# Shaping an antibody against a FeoA domain

The target is a FeoA domain-containing protein from Actinomycetaceae. Its binding site spans strands rich in small side chains, a loop bearing a phenylalanine, and a charged patch at the start of a helix.

Target sequence: MTATEMPLARARAGSLVELTNLHMPTTLRMQELGLRAGAHAAVAARGAFGGVVLNVAGSRLAVDRHSAQLITVRTLGDAA

Starting antibody Fv: VH: EVQLVESGPSLVKPSQTLSLTCSVTGDSKTYVSLNWIRKFPGNKLEFMGYIDDDGDIVYKPSLKSRISITRDTSKNQYFLQLNSVTAEDTATYYCARYKLDEDTDIVTDAYWGQGTSVTVSS VL: DIQMTQTTSSLSASLGDGITISCRASQDVLNLLNWYQQKPDGTVKLLIYYASNLASGVPSRFSGSGSGTDYSLTISNLEQEDIATYFCQQYAGEPLTFGGGTKLEIK

Predicted starting complex, target first:
């Protein structure tokens, strides 16, 4: 079964995603949390200005809208 | 210096459409969000929606069915329409320009207009 | 929606005093929070951005602090011009939301 890839910016709050590609340099915070292709993250919220808030390894991370448009993901499932 | 001025009618009848204009002067900047915010009697503030420099629009979900935000970039003007108004839409309406850091989306600057008072009454 | 609570709706203080205004969020807002001053004439000015950074042109007697769900605005050495309503605003999650405001009076 093939999951549809999409920009992280389009991922729905409450979904669990796998990062498939990062088309931008990672920040130090992203590196510290292990955010790379293959990593798993929960989409905790949609940011107010088009970014995304992730839960990664028990920590919350705010991803700006431009980075969120340049990161692709596939949906792994749903949390409510 | 960025200045914002709201304009429009001060009295609107119920069931009509409220239309407001925000005129912006001063330096143009990228990574901006033009926000419409209203203050109700009792001093509660409500975000209504924004349009950013890419032309992307976000509405507060509770207003989405009756709100419209548009812009005229050549005149640096922004427009709010709120359909089917009731007395509960009586408020002071503000436009506010937020400047965002392009790498982080941190708001680093914000300018508000002085507001325009709108009463919805028969 | 993320609720922003300012439990103190008004307070009185004397010239030269220091005060602290609290703002609590219903969930972690990751320092994506601003403080605004609304003067009695209705004008609004940004005081603090990203929880703790002083906005341009704002006197250093204003400061912001906090993290997670608990944030504060501190005003030291109160002056007459500080008569205003102060409110916090988060932009961590849609929609943007504001605290209920705290009105400051100088006695």
């Amino acid at each position: 079964m093939t999951a549809t890839e999409m920009p992280l910016a389009r991922a729905r709050a409450g979904s669990l995603v796998e990062l498939t590609n990062l088309h931008m340099p990672t920040t130090l915070r992203m590196q510290e949390l292990g955010l790379r292709a293959g990593a798993h993250a929960a989409v905790a919220a949609r940011g107010a200005f088009g970014g995304v808030v992730l839960n990664v390894a028990g920590s919350r991370l705010a991803v700006d809208r431009h980075s969120a448009q340049l990161i692709t993901v596939r949906t792994l499932g749903d949390a409510a | 210096e960025v200045q914002l001025v709201e304009s429009g009618p001060s009295l609107v009848k119920p069931s009509q459409t409220l239309s407001l204009t925000c005129s912006v002067t001063g330096d143009s900047k990228t990574y901006v969000s033009l926000n419409w915010i209203r203050k109700f009697p009792g001093n509660k503030l409500e975000f209504m929606g924004y349009i950013d420099d890419d032309g992307d629009i976000v509405y507060k979900p509770s207003l989405k069915s009756r709100i419209s935000i548009t812009r005229d970039t050549s005149k640096n003007q922004y427009f709010l329409q709120l359909n089917s108004v009731t007395a509960e839409d009586t408020a002071t309406y503000y436009c506010a320009r937020y400047k965002l850091d392009e790498d982080t989306d941190i708001v680093t600057d914000a300018y508000w207009g002085q507001g325009t008072s709108v009463t919805v009454s028969s | 929606d993320i609720q922003m609570t300012q439990t103190t709706s008004s307070l009185s203080a004397s010239l030269g005093d220091g005060i602290t205004i609290s703002c609590r969020a219903s969930q972690d807002v990751l320092n994506l929070l601003n403080w605004y001053q609304q003067k009695p004439d209705g004008t609004v000015k940004l005081l603090i951005y990203y929880a703790s950074n002083l906005a341009s042109g704002v006197p250093s007697r204003f400061s912001g602090s906090g993290s997670g769900t608990d944030y504060s605005l501190t005003i030291s050495n109160l002056e007459q011009e500080d008569i205003a309503t102060y409110f916090c605003q988060q932009y961590a999650g849609e929609p943007l939301t504001f605290g209920g405001g705290t009105k400051l009076e100088i006695k």

The prefixes H: and L: mark the binder's heavy and light chains, and residues without a prefix belong to the target. Numbering is sequential along each chain. All structures and outcomes here come from computation rather than measurement.

## H:Glu102→His

Problem: H:Glu102 in CDR-H3 only grazes Asp64 and His66. If it became histidine, would binding suffer?

Solution: No, predicted binding holds steady. Histidine rests against His66 to no evident benefit. The starting design remains the running best, which changes only when a mutant improves on it.

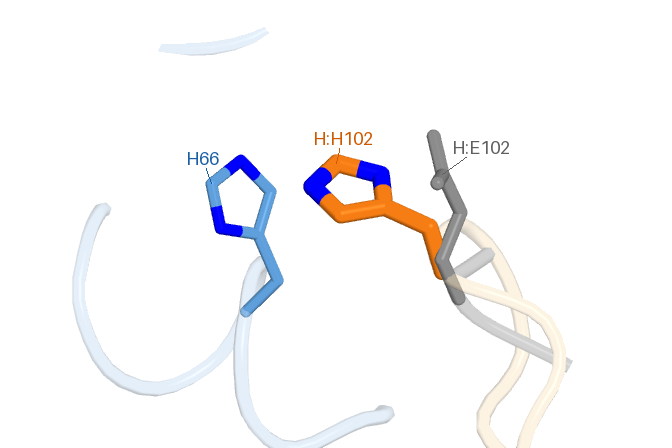
H:Glu102→His beside His66, with the old side chain gray, the new one orange and the target blue. The close-ups each come from a single predicted structure, whose polar contacts are dashed; some don't hold up in repeat predictions, and the text doesn't count them.

## H:Tyr98→Ile

Problem: H:Tyr98 in CDR-H3 lies against Phe49. Does isoleucine favour or disfavour binding?

Solution: Neither, in the prediction. Isoleucine hardly reaches Phe49, while L:Tyr91 gains a backbone hydrogen bond with Ala48. The aromatic ring appears replaceable.

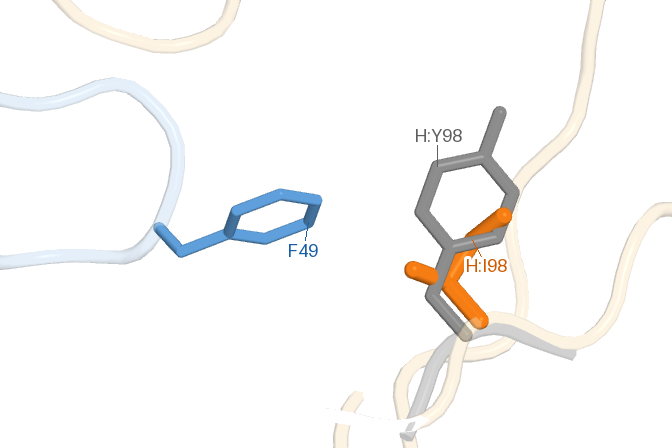
H:Tyr98→Ile beside Phe49.

## H:Asp52→Leu

Problem: H:Asp52 in CDR-H2 forms a salt bridge with Arg65. Would the leucine mutant bind more weakly or more strongly than the running best?

Solution: More strongly, by prediction, and it is carried forward. Leucine contacts Phe49 and Arg65, and the H:Tyr50 hydrogen bond shifts from the backbone of Ala48 to that of Phe49. Nonpolar packing may be worth more here than the charge pair.

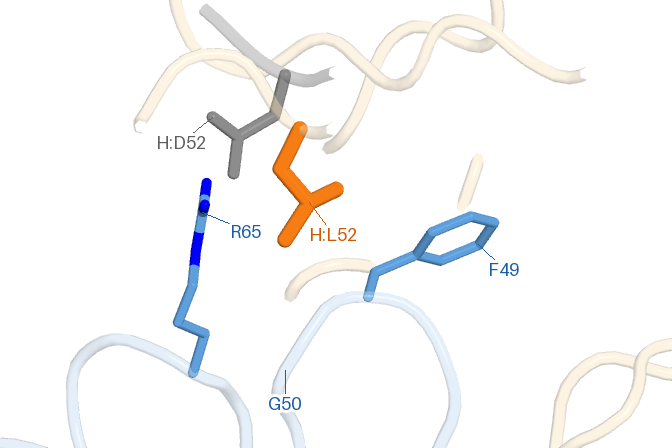
H:Asp52→Leu with Phe49, Gly50 and Arg65.

## L:Asp28→Glu

Problem: L:Asp28 in CDR-L1 touches Arg60. What affinity change is expected with glutamate?

Solution: None to speak of. The longer side chain keeps the charge but only brushes Arg60, suggesting that this contact matters little.

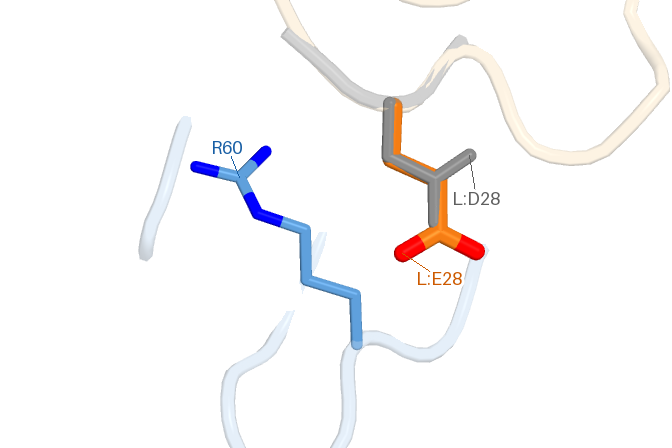
L:Asp28→Glu beside Arg60.

## H:Ser33→Ala

Problem: H:Ser33 in CDR-H1 sits against Phe49. Explain what alanine does to binding.

Solution: It leaves modelled binding about the same. Alanine still meets Phe49, so the hydroxyl seems unnecessary.

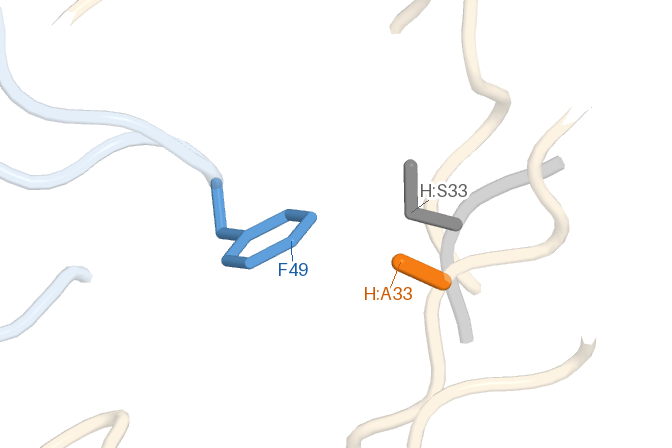
H:Ser33→Ala beside Phe49.

## L:Leu30→Val

Problem: L:Leu30 in CDR-L1 contacts Val53, Arg60 and Ala62. How does the valine mutant compare with the running best?

Solution: It comes out ahead in predicted affinity and is kept. Valine retains Val53 and Arg60 and trades Ala62 for Ala44 and Ala45. H:Asp103 gains contact with Thr27 and a backbone hydrogen bond with Asp64, H:Tyr50 bonds to Ala48 again, and a like-charge approach between H:Asp105 and Asp64 eases. The shorter side chain may let the antibody settle better against the strands.

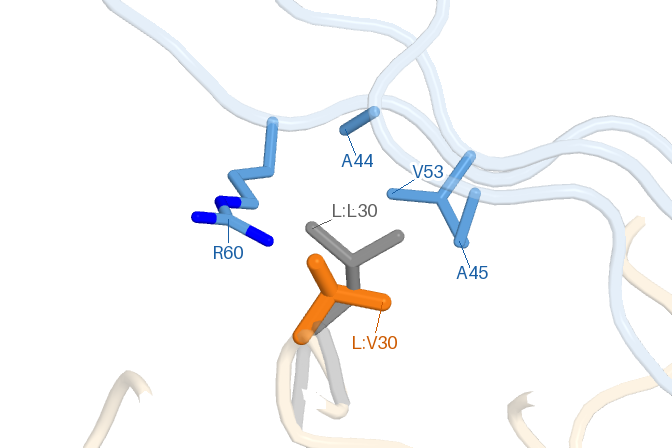
L:Leu30→Val with Ala44, Ala45, Val53 and Arg60, the old binder overlaid on the new pose.

## H:Glu102→Arg

Problem: H:Glu102 now just skims Asp64. If it became arginine, would binding suffer?

Solution: No, predicted binding improves, and the mutation is kept. Arginine also only skims Asp64, but H:Asp105 gains a hydrogen bond to the Gly51 backbone and L:Leu96 regains contact with Phe49. A positive charge may suit the acidic Asp64 in a way that mostly neutral histidine does not.

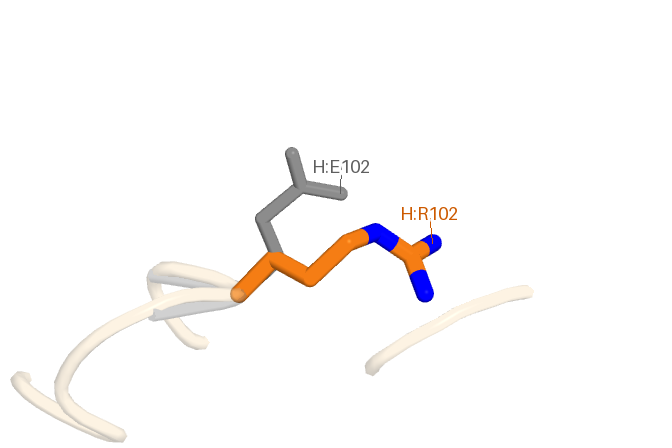
H:Glu102→Arg, with no target residue near enough to show.

## H:Leu52→Tyr

Problem: H:Leu52 now leans on Arg65. Does tyrosine favour or disfavour binding?

Solution: It is predicted to do neither. Tyrosine also lies against Arg65, which gains a salt bridge with H:Asp56 and loses those with H:Asp53, H:Asp54 and H:Asp105. Either bulky, uncharged side chain seems to serve.

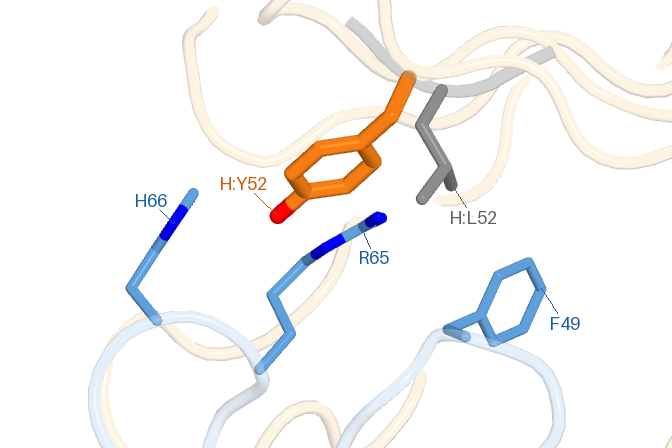
H:Leu52→Tyr with Phe49, Arg65 and His66.

## H:Tyr50→Asn

Problem: H:Tyr50 in CDR-H2 hydrogen-bonds to the Ala48 backbone and contacts Phe49. Would the asparagine mutant bind more weakly or more strongly?

Solution: Probably neither; the predictions are roughly equal. Asparagine scarcely reaches either residue, and the H:Asp53 salt bridge is lost. However, H:Leu52 meets Phe49, and L:Gln27 and L:Asp28 hydrogen-bond to Arg60, perhaps compensating.

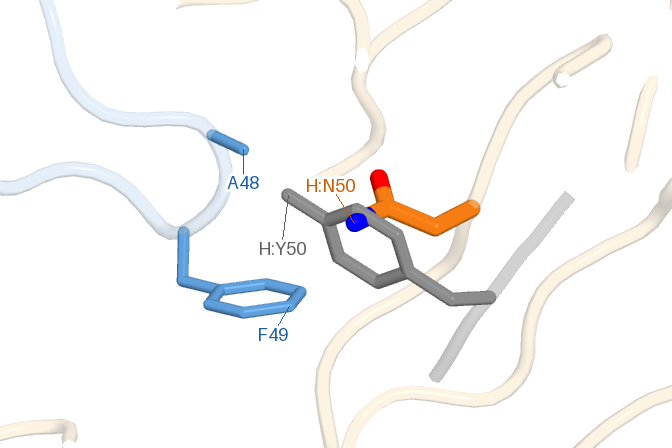
H:Tyr50→Asn beside Ala48 and Phe49.

## H:Leu100→Val

Problem: H:Leu100 in CDR-H3 presses against Phe49. What affinity change is expected with valine?

Solution: A large predicted decrease. The mutant cannot be placed reliably on the target, so its contacts are unknown. Shorter, β-branched valine may fail to reach Phe49 or may distort the loop.

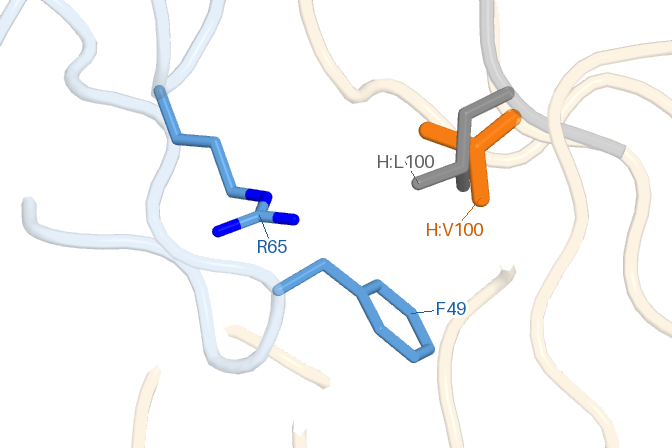
H:Leu100→Val with Phe49 and Arg65.

## H:Tyr31→Glu + H:Tyr50→Ile

Problem: H:Tyr31 in CDR-H1 hydrogen-bonds to Arg65 and rests on it and His66, while H:Tyr50 engages Ala48 and Phe49. Explain what glutamate and isoleucine, respectively, do to binding.

Solution: Together they impair predicted binding. Glutamate finds no stable contact, and isoleucine keeps Phe49 but loses the Ala48 hydrogen bond. Since position 50 tolerates asparagine, losing H:Tyr31 is a plausible cause, but neither mutation is tested alone.

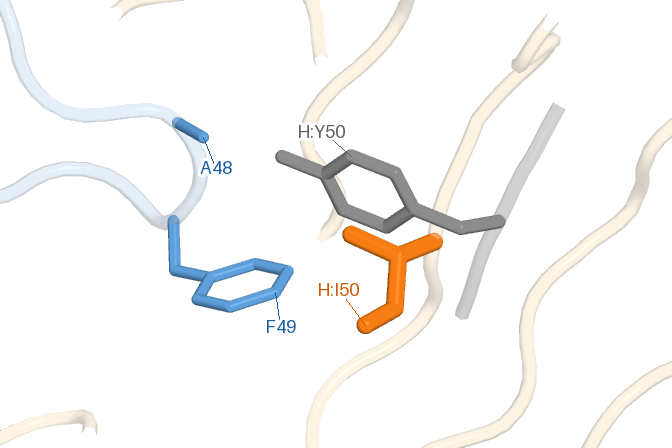
H:Tyr50→Ile beside Ala48 and Phe49.

## H:Asp105→His

Problem: H:Asp105 in CDR-H3 hydrogen-bonds to the Gly51 and Arg65 backbones and forms a salt bridge with Arg65, though it again lies near the like-charged Asp64. How does the histidine mutant compare with the running best?

Solution: It falls far short in predicted affinity, and no dependable bound structure emerges. A larger, mostly neutral ring probably cannot replace the compact carboxylate in this polar network.

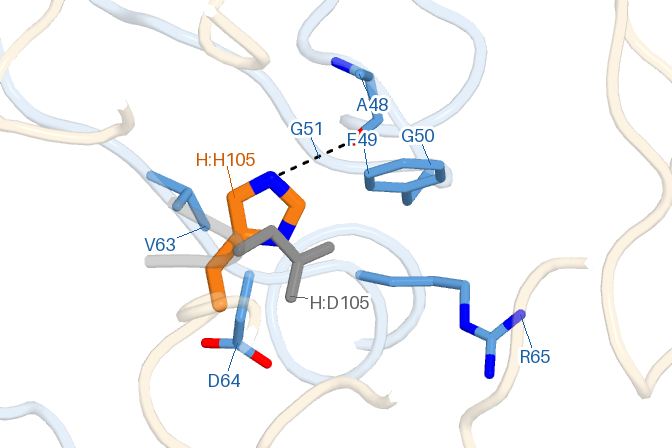
H:Asp105→His with Phe49, Gly51, Asp64, Arg65 and their neighbours.

## H:Asp54→Glu + L:Ala92→Ser

Problem: H:Asp54 in CDR-H2 forms a salt bridge with Arg65, and L:Ala92 in CDR-L3 grazes Ala45 through Ala48. If they became glutamate and serine, would binding suffer?

Solution: No, computed binding holds steady. Glutamate keeps the salt bridge and adds a hydrogen bond to His66, serine stays in light contact, and L:Leu96 loses Phox49-side packing. These conservative changes may be minor or may cancel.

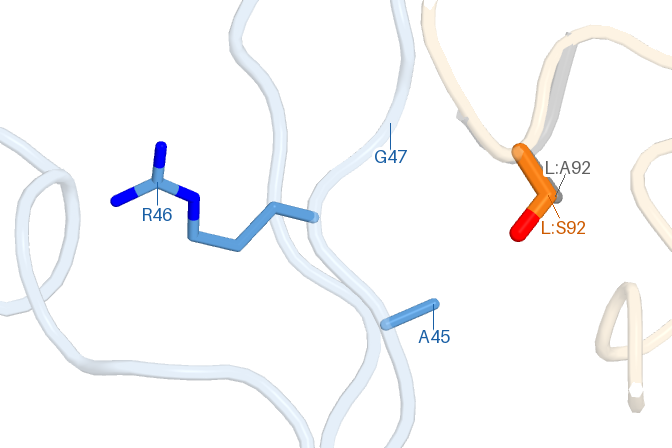
L:Ala92→Ser with Ala45, Arg46 and Gly47.

## H:Tyr98→Asp

Problem: H:Tyr98 flanks Phe49. Does aspartate favour or disfavour binding?

Solution: It disfavours predicted binding. Aspartate still touches Phe49, but the antibody sits differently on the target. Given that isoleucine is tolerated, the likely cost is a charge beside the nonpolar ring.

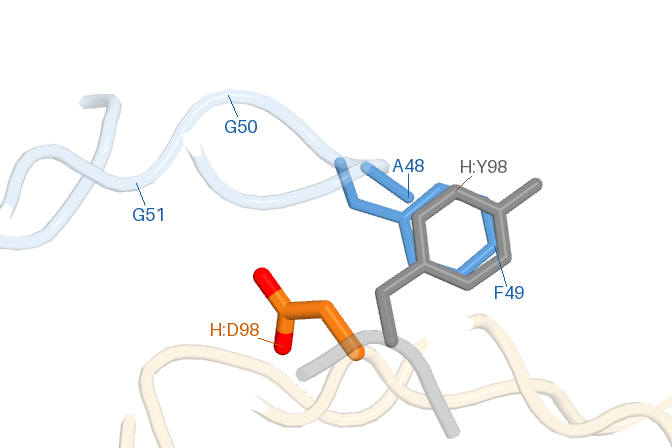
H:Tyr98→Asp with Ala48 through Gly51, the old binder overlaid on the new pose.

## L:Ala92→Val + L:Pro95→Ser

Problem: In CDR-L3, L:Ala92 brushes Ala45 through Ala48, and L:Pro95 has no lasting target contact. With valine and serine there, would binding be weaker or stronger?

Solution: Stronger, by prediction, and both are carried forward. Valine touches the target only lightly and serine makes no stable contact, but L:Gly93 gains a backbone hydrogen bond with Arg46 as L:Glu94 leaves Ala48. The loop may adopt a better shape, though neither mutation can be credited alone.

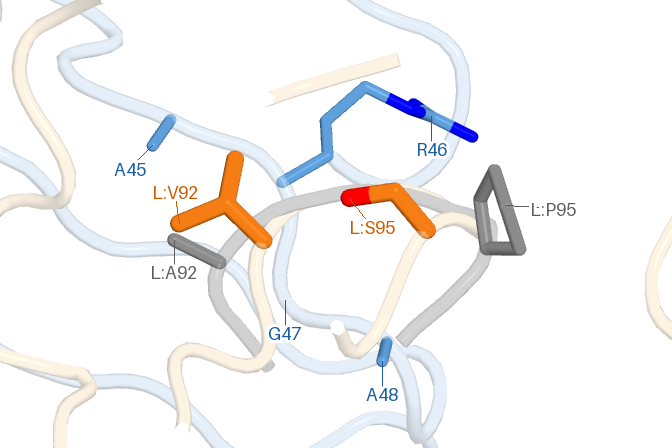
L:Ala92→Val + L:Pro95→Ser with Ala45 through Ala48.

## H:Thr104→Ile

Problem: H:Thr104 in CDR-H3 rests on Ala62. What affinity change is expected with isoleucine?

Solution: A large predicted decrease. Isoleucine still meets Ala62, but H:Tyr31 lets go of Arg65 and H:Asp103 of Thr27. The local contact does not explain the drop; added bulk or the missing hydroxyl may shift the loop.

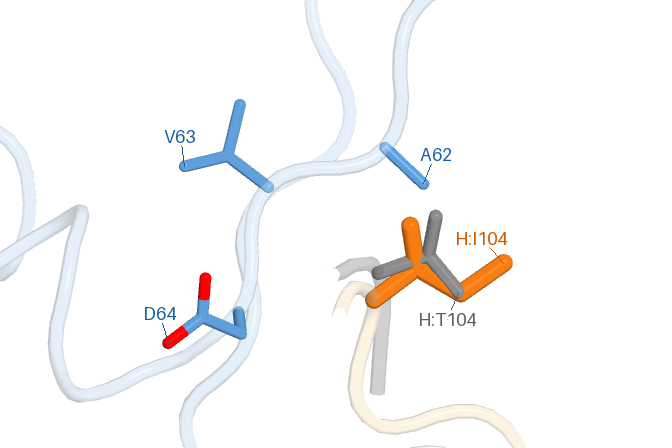
H:Thr104→Ile with Ala62, Val63 and Asp64.

## L:Val30→Ile

Problem: L:Val30 nestles among Ala44, Ala45, Val53 and Arg60. Explain what isoleucine does to binding.

Solution: It impairs modelled binding. Isoleucine touches the same residues, but the hydrogen bond from H:Tyr31 to Arg65 is lost. Leucine also trails valine, so this spot probably has little room to spare.

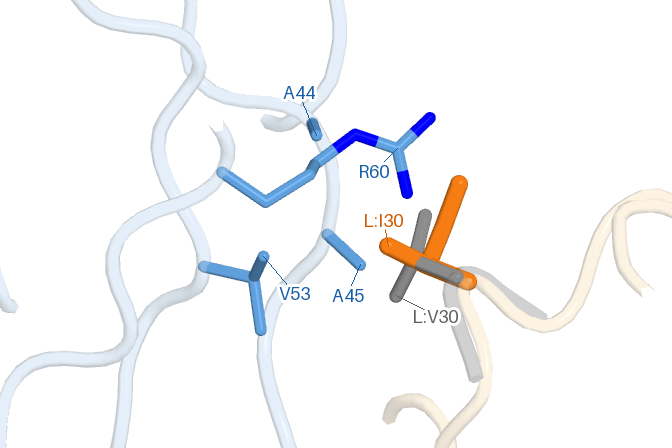
L:Val30→Ile with Ala44, Ala45, Val53 and Arg60.

## L:Leu96→Glu

Problem: L:Leu96 in CDR-L3 contacts Ala48 and Phe49. How does the glutamate mutant compare with the running best?

Solution: It matches it closely in predicted affinity. Glutamate only grazes Phe49, which suggests that this leucine's packing is dispensable.

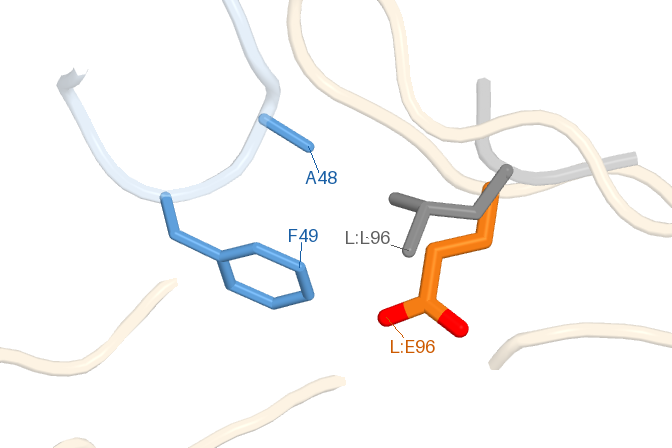
L:Leu96→Glu beside Ala48 and Phe49.

## The final design

The overall best carries H:Asp52→Leu + H:Glu102→Arg + L:Leu30→Val + L:Ala92→Val + L:Pro95→Ser. It is predicted to bind far better than the start, with a confidently modelled interface.

Final sequence: VH: EVQLVESGPSLVKPSQTLSLTCSVTGDSKTYVSLNWIRKFPGNKLEFMGYILDDGDIVYKPSLKSRISITRDTSKNQYFLQLNSVTAEDTATYYCARYKLDRDTDIVTDAYWGQGTSVTVSS VL: DIQMTQTTSSLSASLGDGITISCRASQDVVNLLNWYQQKPDGTVKLLIYYASNLASGVPSRFSGSGSGTDYSLTISNLEQEDIATYFCQQYVGESLTFGGGTKLEIK

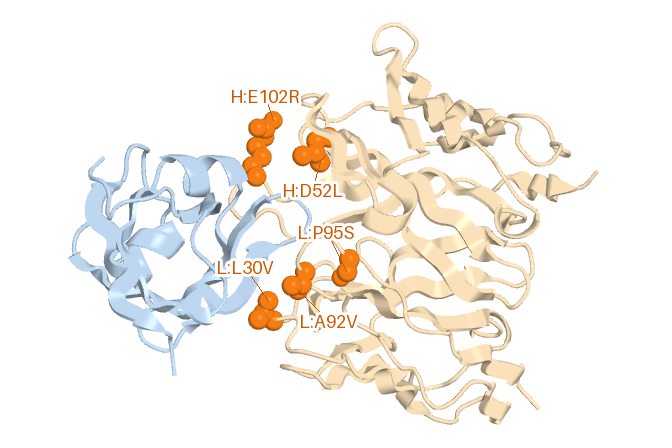
The final complex, with the target pale blue, the binder pale orange and the mutated side chains as orange spheres.

## What this target wants from a binder

Around Phe49, the predictions favour leucine at H:100 and an uncharged, largely nonpolar side chain at H:98. The neighbouring positions H:33, H:50 and L:96 are more forgiving.

Around Arg65, they favour aspartate at H:105 and a bulky, uncharged residue at H:52, probably supported by H:Tyr31 and the acids at H:53 and H:54. CDR-H3 also does best with arginine at H:102, near Asp64, and threonine at H:104.

Along the strands, they favour compact valine at L:30, together with the L:Val92 and L:Ser95 pair, which accompanies a backbone hydrogen bond to Arg46.

The predictions argue most strongly against valine at H:100, isoleucine at H:104 and histidine at H:105, all in CDR-H3. They also disfavour aspartate at H:98, leucine or isoleucine at L:30, and glutamate at H:31 paired with isoleucine at H:50.